Biochemist: A tyrosine at the very end of the target's chain lies in the site, alongside several strands and loops. The target is a spore coat protein U/FanG domain-containing protein from Alphaproteobacteria, possibly just one domain, and the binder is a nanobody, numbered sequentially.

Target: MKPYLAHIGIAALGCVLIADPAAAQQSTQFQVSMTIQAECRLTSASDLAFGNTGVIQAAITSTSTIGVQCTNTTPYNIGLNAGAGTGATVAARRLTSGAGATVVYELFRDPARSQIWGNTPGTDTLAGIGNGAVQSLTVYGRVPAQTTPAAGSYTDTVQVTVTY

Starting nanobody: QVQLVESGGGLVQAGGSLRLSCAASGFTVSNTVIAWYRQAPGKEREWVAAISSFEDETKYADSVKGRFTISRDNAKNTVYLQMNSLKPEDTAVYYCYVHLWTKYWGQGTQVTVSA

Predicted starting complex, target first:
């Protein structure tokens, strides 16, 4: 509570004393506080499926999503590793079969599929700005036309990292 | 070696304009978020604006919205802060900032706005 200033006016004949409801007041206060530290959380990462195909004569595309939630104004980077395929790089990831055959695939940060999504901040990670809410980031995948290996199931696992 | 070098600060009258530059080396500005912070004497450093790598998304502190514009020149690996309609309360040292694997700050550039 703030102290009040009493106003006492004196006027000539017919004086009206304006008495503010000022009372002798004593007040004190205590602080209430909270600290919010900058933080990001990966909230989801959906699987990316290229589906069923036979001979890979033309590029096959698909998408998935990554959910990230960062405190408002927090800059962040999202990195994708090269996956688990033998000899994979972020530019040439490999889906692998149980027999060890591989299919080359690519992951991109942009819908035109021109910017490889990698794991080196300042080079090939996706950089964004937190807004306090969950942001949905699209992973753009492509299997380029290539010599098709044996029929079978081909998989890979990609690790997602947020740096803030 | 990552480096950020600010320039373009100076003395300007209220209502005037300045353009700050943040020249980056050791990384590509189009692949990250670059932010501007400022610190007035006796105050804590405060966030001013940022530009992201995707879709050229920009964000501004409420105190500067409509007056400041952040932009990027990928060919020069440089981020700009265009400051219009400057007020005495904009007086501060302005720093550019990036967080890669660690946090990097420029040396700062002084902006002084006289009444």
């Amino acid at each position: 509570m703030k102290p009040y200033l009493a106003h006492i006016g004196i006027a000539a004949l017919g004086c009206v004393l304006i008495a503010d409801p000022a009372a002798a007041q004593q007040s004190t206060q205590f602080q209430v506080s909270m600290t919010i530290q900058a933080e990001c959380r990966l909230t989801s990462a959906s699987d990316l499926a290229f589906g069923n195909t036979g001979v890979i004569q033309a590029a096959i595309t698909s998408t998935s999503t990554i959910g990230v939630q960062c405190t408002n104004t927090t800059p962040y980077n999202i990195g994708l590793n090269a996956g688990a395929g033998t000899g994979a790089t972020v530019a040439a990831r490999r889906l692998t079969s149980g027999a060890g055959a591989t299919v080359v695939y690519e992951l991109f940060r942009d819908p035109a599929r021109s910017q490889i999504w990698g794991n080196t901040p300042g080079t090939d990670t996706l950089a964004g700005i937190g807004n306090g809410a969950v942001q949905s980031l699209t992973v753009y995948g492509r299997v380029p036309a290539q010599t098709t290996p044996a029929a079978g199931s081909y998989t890979d696992t990609v690790q997602v990292t947020v740096t803030y | 070696q990552v480096q950020l070098v600010e320039s373009g600060g100076g003395l300007v009258q209220a209502g005037g304009s300045l353009r700050l530059s943040c020249a980056a080396s050791g990384f590509t500005v189009s692949n990250t978020v670059i932010a501007w912070y400022r610190q007035a004497p006796g105050k804590e450093r405060e966030w001013v604006a940022a530009i992201s790598s995707f879709e050229d998304e920009t964000k501004y502190a409420d105190s500067v919205k409509g007056r400041f514009t952040i932009s990027r020149d990928n060919a020069k690996n440089t981020v700009y802060l265009q400051m219009n309609s400057l007020k005495p309360e904009d007086t501060a040292v302005y720093y550019c900032y990036v967080h890669l694997w660690t946090k990097y700050w420029g040396q700062g550039t002084q902006v002084t706005v006289s009444a």

How do they meet?

Structural biologist: Every structure and binding call here is a prediction, with no measurement behind it. The nanobody's CDR1 reaches target G122 and T123 and, with CDR2, the strand from L126 to I129. CDR3 meets target N77, P121 and that tyrosine, Y164. Replacements are always in the nanobody, and each step is compared with the template, the best design so far.

Biochemist: Give me a call on S52N+S53T+L100N: keep, cut, or indifferent?

Structural biologist: Cut; predicted binding worsens. In CDR2, S52 lies against target I129 and S53 hydrogen-bonds to the A127 backbone, while CDR3's L100 rests on target P121. The variant has no reliable pose. Asparagine may be a poor partner for those nonpolar side chains, but the three effects can't be separated.

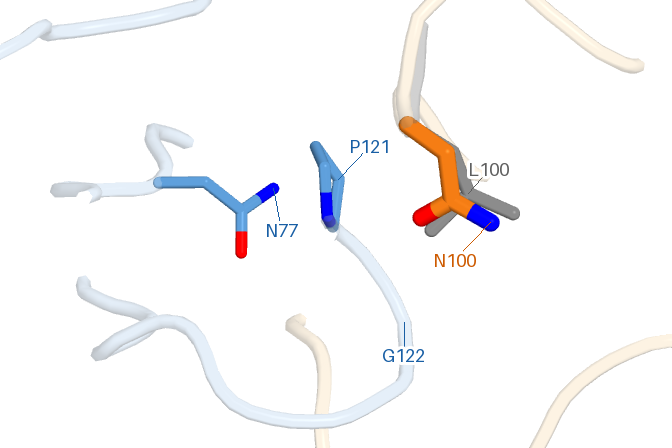
L100N near target N77, P121 and G122, with the old side chain gray, the new one orange and target residues blue. Each close-up shows one of several predicted models, with close polar atoms joined by dashes; the description keeps to bonds found in a majority of the models.

Biochemist: Would you keep the T28G+N31K+T32V variant or drop it?

Structural biologist: Drop it; modelled binding suffers. Within CDR1, T28 makes a backbone hydrogen bond with target G122, N31 bonds to the T123 backbone, and T32 grazes N77 and A127. The variant's placement is uncertain, so I can only suggest that a floppier glycine or a long lysine unsettles the loop.

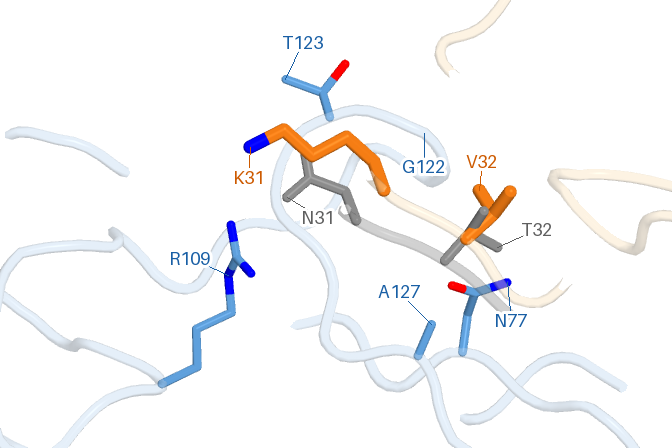
N31K+T32V with target N77, G122, T123 and A127.

Biochemist: Is it true that K59N+Y97K would leave binding unaffected?

Structural biologist: No, it is predicted to drop, and no convincing complex emerges. CDR2's K59 hydrogen-bonds to target N72 and lies along I129, a reach asparagine may lack. CDR3's Y97 only brushes target P75, but swapping its ring for a charge could also matter.

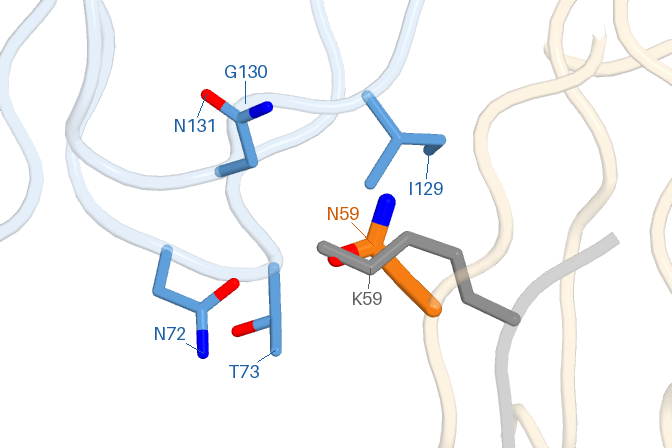
K59N with target N72, I129 and G130.

Biochemist: Would the nanobody bind better or worse after F27L+F54M+L100I?

Structural biologist: Worse, the prediction suggests. F27 in CDR1 skims target G122, F54 in CDR2 sits against R109 and L126, and L100 covers P121. All three stay hydrophobic, yet the pose becomes doubtful, so shape probably matters somewhere among them.

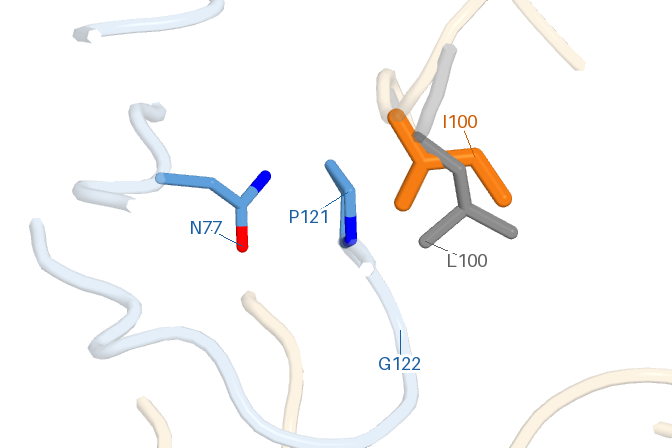
L100I with target N77, P121 and G122.

Biochemist: Does V33K+W101Y make it a weaker binder?

Structural biologist: Yes, weaker in the model, with no trustworthy pose. CDR1's V33 nestles among target P75, A127, G128 and I129, whereas CDR3's W101 hardly reaches P121. Burying a lysine in that nonpolar patch is the likelier cost, though it isn't tested alone.

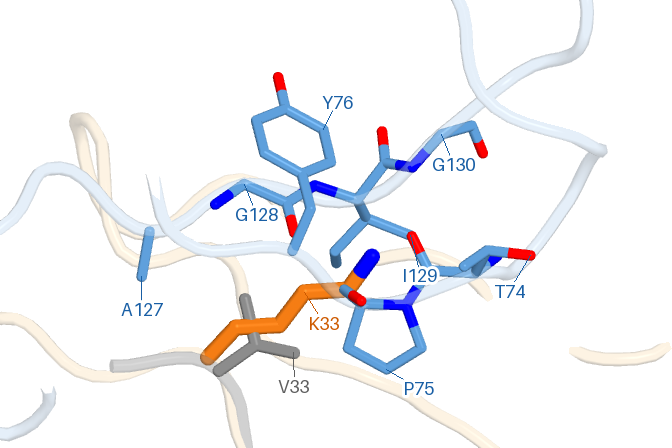
V33K laid onto the template's pose, with target P75, A127, G128 and I129.

Biochemist: So if I introduce S52G, does binding go down?

Structural biologist: No, it is expected to hold roughly steady. Glycine keeps only a faint contact with target I129, and the nanobody's K59 loses its bond to N72. The serine hydroxyl seems dispensable. The starting design remains the template.

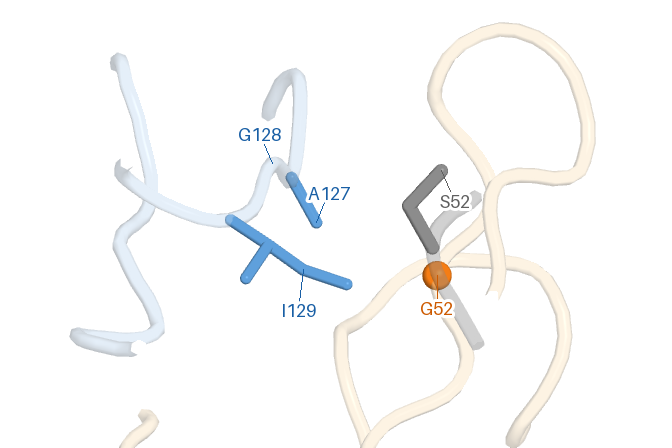
S52G with target A127, G128 and I129.

Biochemist: What's your call on H99L: keep, cut, or indifferent?

Structural biologist: Keep; predicted binding improves greatly. The CDR3 histidine lies against target Y164 and hydrogen-bonds to its backbone. Leucine gives up that bond but contacts Y76, T163 and Y164, retaining the main-chain bond to N77. The nanobody's Y97 and W101 also settle onto P75 and P121, though F54 leaves R109. I infer that this spot favors nonpolar packing over a polar ring. This becomes the template.

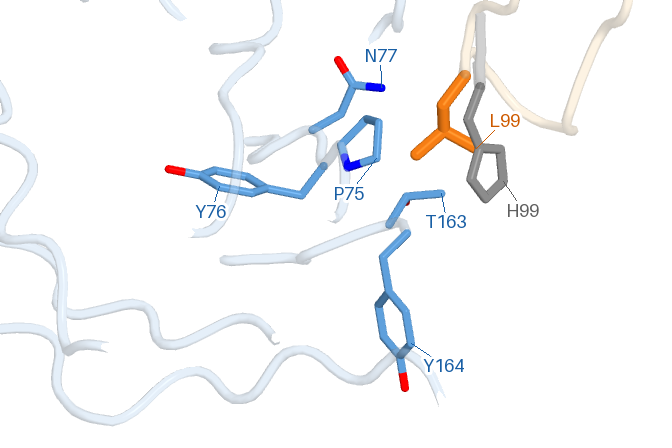
H99L with target Y76, N77, T163 and Y164.

Biochemist: Would you keep or drop F54E+K103F?

Structural biologist: Drop it; computed binding suffers badly. F54 rests on target L126, whereas glutamate merely grazes R109, L126 and A127, with no salt bridge to the arginine. In CDR3, K103's slight contact with Y164 disappears, and L99 loses target Y76. Removing the ring from L126 is a plausible cause, but K103F may contribute.

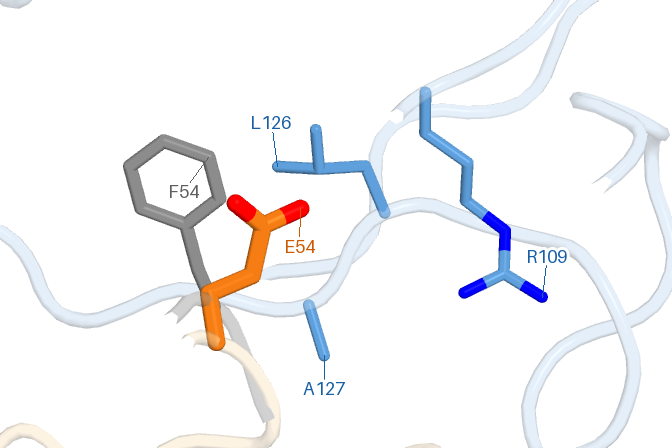
F54E with target R109, L126 and A127.

Biochemist: Is it true that T32Y would leave binding unchanged?

Structural biologist: No, it is predicted to fall sharply. Threonine only skims target G122 and A127. Tyrosine presses on both and hydrogen-bonds to the G122 and T123 backbones, but the nanobody's N31 loses its packing against those two residues, and A50 comes off I129. The ring apparently gains its contacts by displacing others.

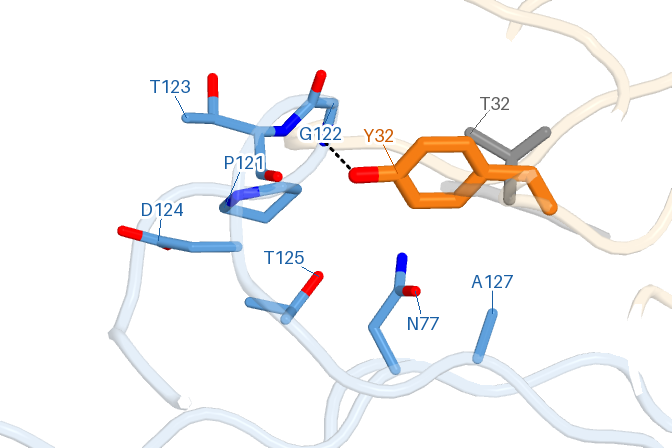
T32Y with target G122, T123 and A127.

Biochemist: Would binding be better or worse after T28N?

Structural biologist: Neither; the prediction is similar. In this template, threonine makes only glancing contact with target G122, as does asparagine, so the side chain seems to matter little. The template stays.

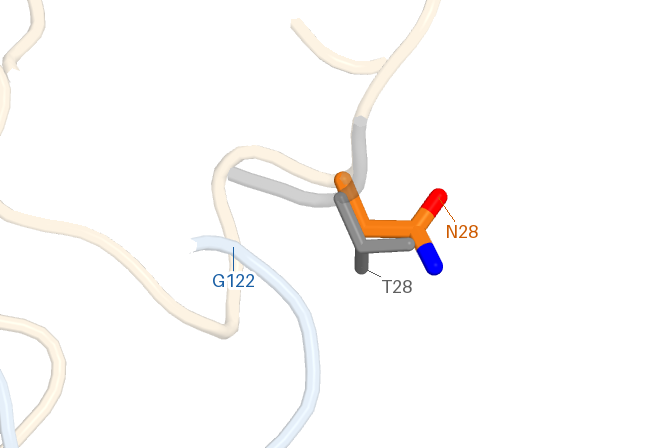
T28N beside target G122.

Biochemist: Does T32S+F54Y weaken binding?

Structural biologist: No, it strengthens it in the model. Serine grazes target G122 and A127 just as threonine does. Y54 keeps L126, extends to L137 and makes a backbone-to-backbone hydrogen bond with A127, while the nanobody's T28 regains its bond with G122. The new contacts point toward the tyrosine, although the smaller serine may help CDR1 settle. Both enter the template.

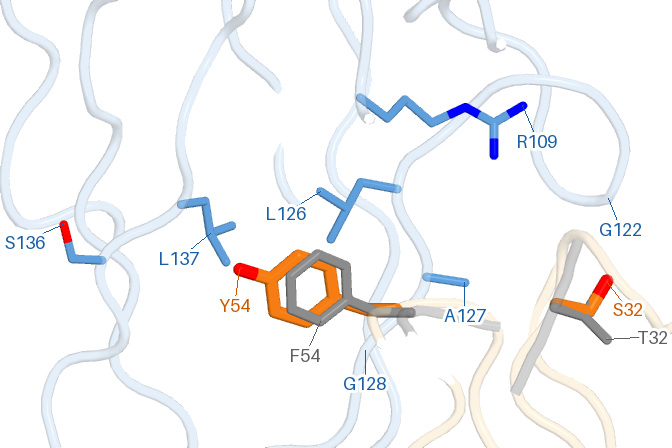
T32S+F54Y with target G122, L126, A127 and L137.

Biochemist: So if I introduce L100F, does binding go down?

Structural biologist: Yes, it is predicted to drop steeply. Phenylalanine keeps leucine's contact with target P121 and adds G122. However, the nanobody's T28 and K59 lose hydrogen bonds to G122 and G130, and L99 loses Y76. Losses across all three CDRs suggest that the ring shifts the whole nanobody.

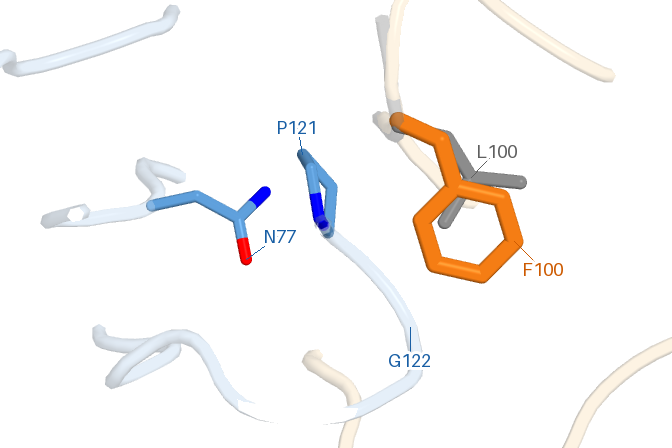
L100F with target N77, P121 and G122.

Biochemist: Keep, cut, or indifferent on S30G+W101R+T102K?

Structural biologist: Indifferent; computed binding is about flat. Positions 30 in CDR1 and 102 in CDR3 have no lasting target contact either way. R101 lies on target P121 like the tryptophan and adds a bond to the N119 backbone, but the nanobody's S53 and K59 lose theirs to A127 and G130. Gain and losses may cancel, and none of these replacements is carried forward from this step.

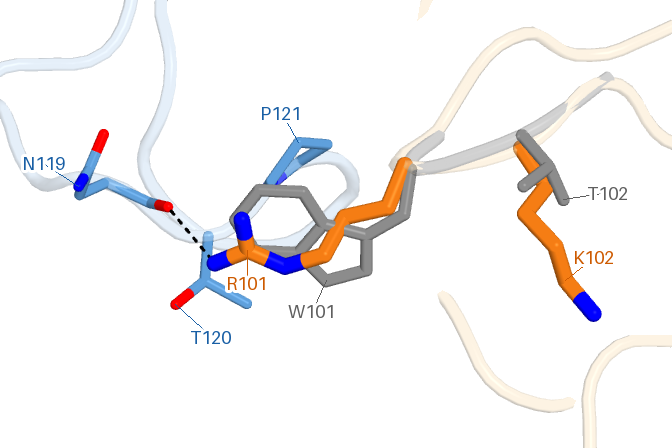
W101R+T102K with target N119, T120 and P121.

Biochemist: Would you keep or drop S52A+E55L+W101R?

Structural biologist: Keep it; predicted binding improves. A52 contacts target G128 as well as serine's partner I129, and the nanobody's L99 gains P75. R101 stays on P121, this time without the N119 bond, and CDR2 position 55 remains off the target. A methyl group plausibly suits that nonpolar stretch, but no replacement is isolated, and all three join the template.

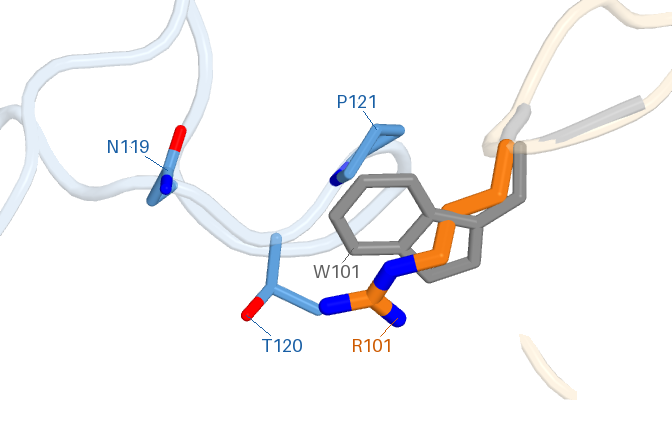
W101R with target N119, T120 and P121.

Biochemist: Is it true that A52L+L100Y would make no difference?

Structural biologist: No, binding is expected to fall a long way, with no dependable pose. A52 fits against target G128 and I129, and L100 against P121. Both replacements add bulk. Tyrosine may repeat phenylalanine's trouble at 100, so leucine's own effect at 52 is uncertain.

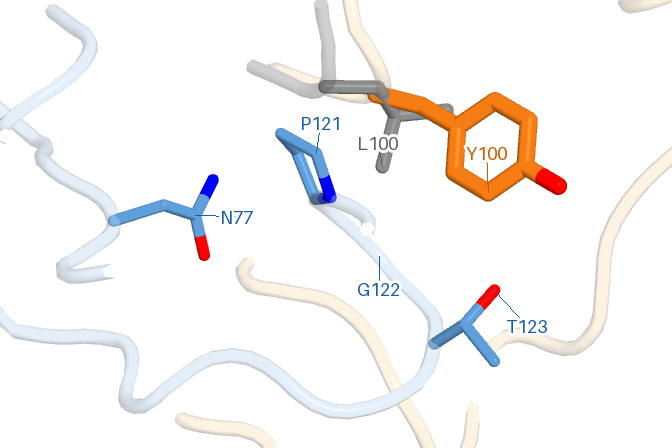
L100Y with target P121, G122 and T123.

Biochemist: Would it bind better or worse after I34V+D56G+E57M?

Structural biologist: Neither; it should be similar by prediction. Positions 34 in CDR1 and 56 in CDR2 stay clear of the target. M57 lies against target I129, which glutamate only brushes, but the contacts don't explain why that brings no clear gain. The template stays.

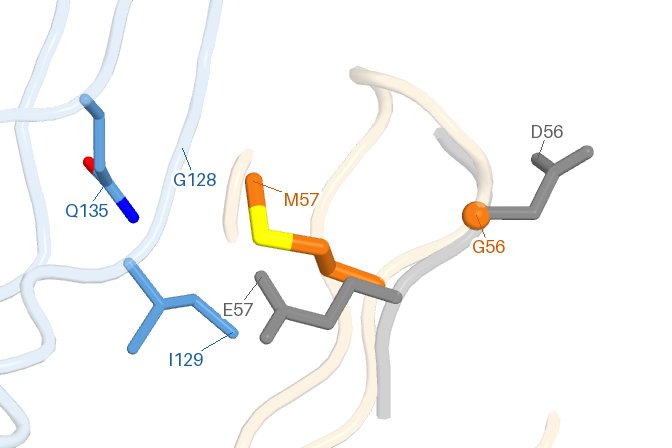
D56G+E57M with target G128, I129 and Q135.

Biochemist: Which design comes out best overall?

Structural biologist: The one carrying T32S+S52A+F54Y+E55L+H99L+W101R. It is predicted to bind far better than the start, with a confidently modelled interface.

Final nanobody: QVQLVESGGGLVQAGGSLRLSCAASGFTVSNSVIAWYRQAPGKEREWVAAIASYLDETKYADSVKGRFTISRDNAKNTVYLQMNSLKPEDTAVYYCYVLLRTKYWGQGTQVTVSA

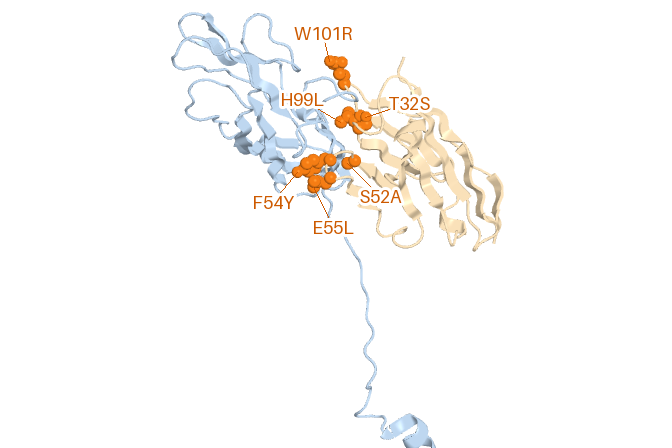
The whole final complex, with the target pale blue, the nanobody pale orange and side chains that differ from the start as orange spheres.

Biochemist: So what does this target want from a binder?

Structural biologist: The predictions favor closely fitted nonpolar side chains, held in register by backbone hydrogen bonds. The clearest case is leucine at nanobody position 99, against target P75, Y76, T163 and Y164. Around target A127 to I129, the best design uses the compact V33, A50 and A52, while Y54 covers L126 and L137. Target P121 takes leucine at 100, and either tryptophan or arginine at 101. The nanobody's W47 and Y97 rest on target T73 and P75.

On the polar side, the favored arrangement keeps the nanobody's N31 bonded to target R109 and T123, S53 to A127, and K59 to N72 and G130. Position 28 bonds through its backbone and tolerates threonine or asparagine.

The predictions most clearly disfavor aromatic rings at 32 and 100, where added local contacts come with losses elsewhere. Lysine at 33, glutamate at 54 and anything bulky at 52 also look risky, though that evidence comes only from combined replacements.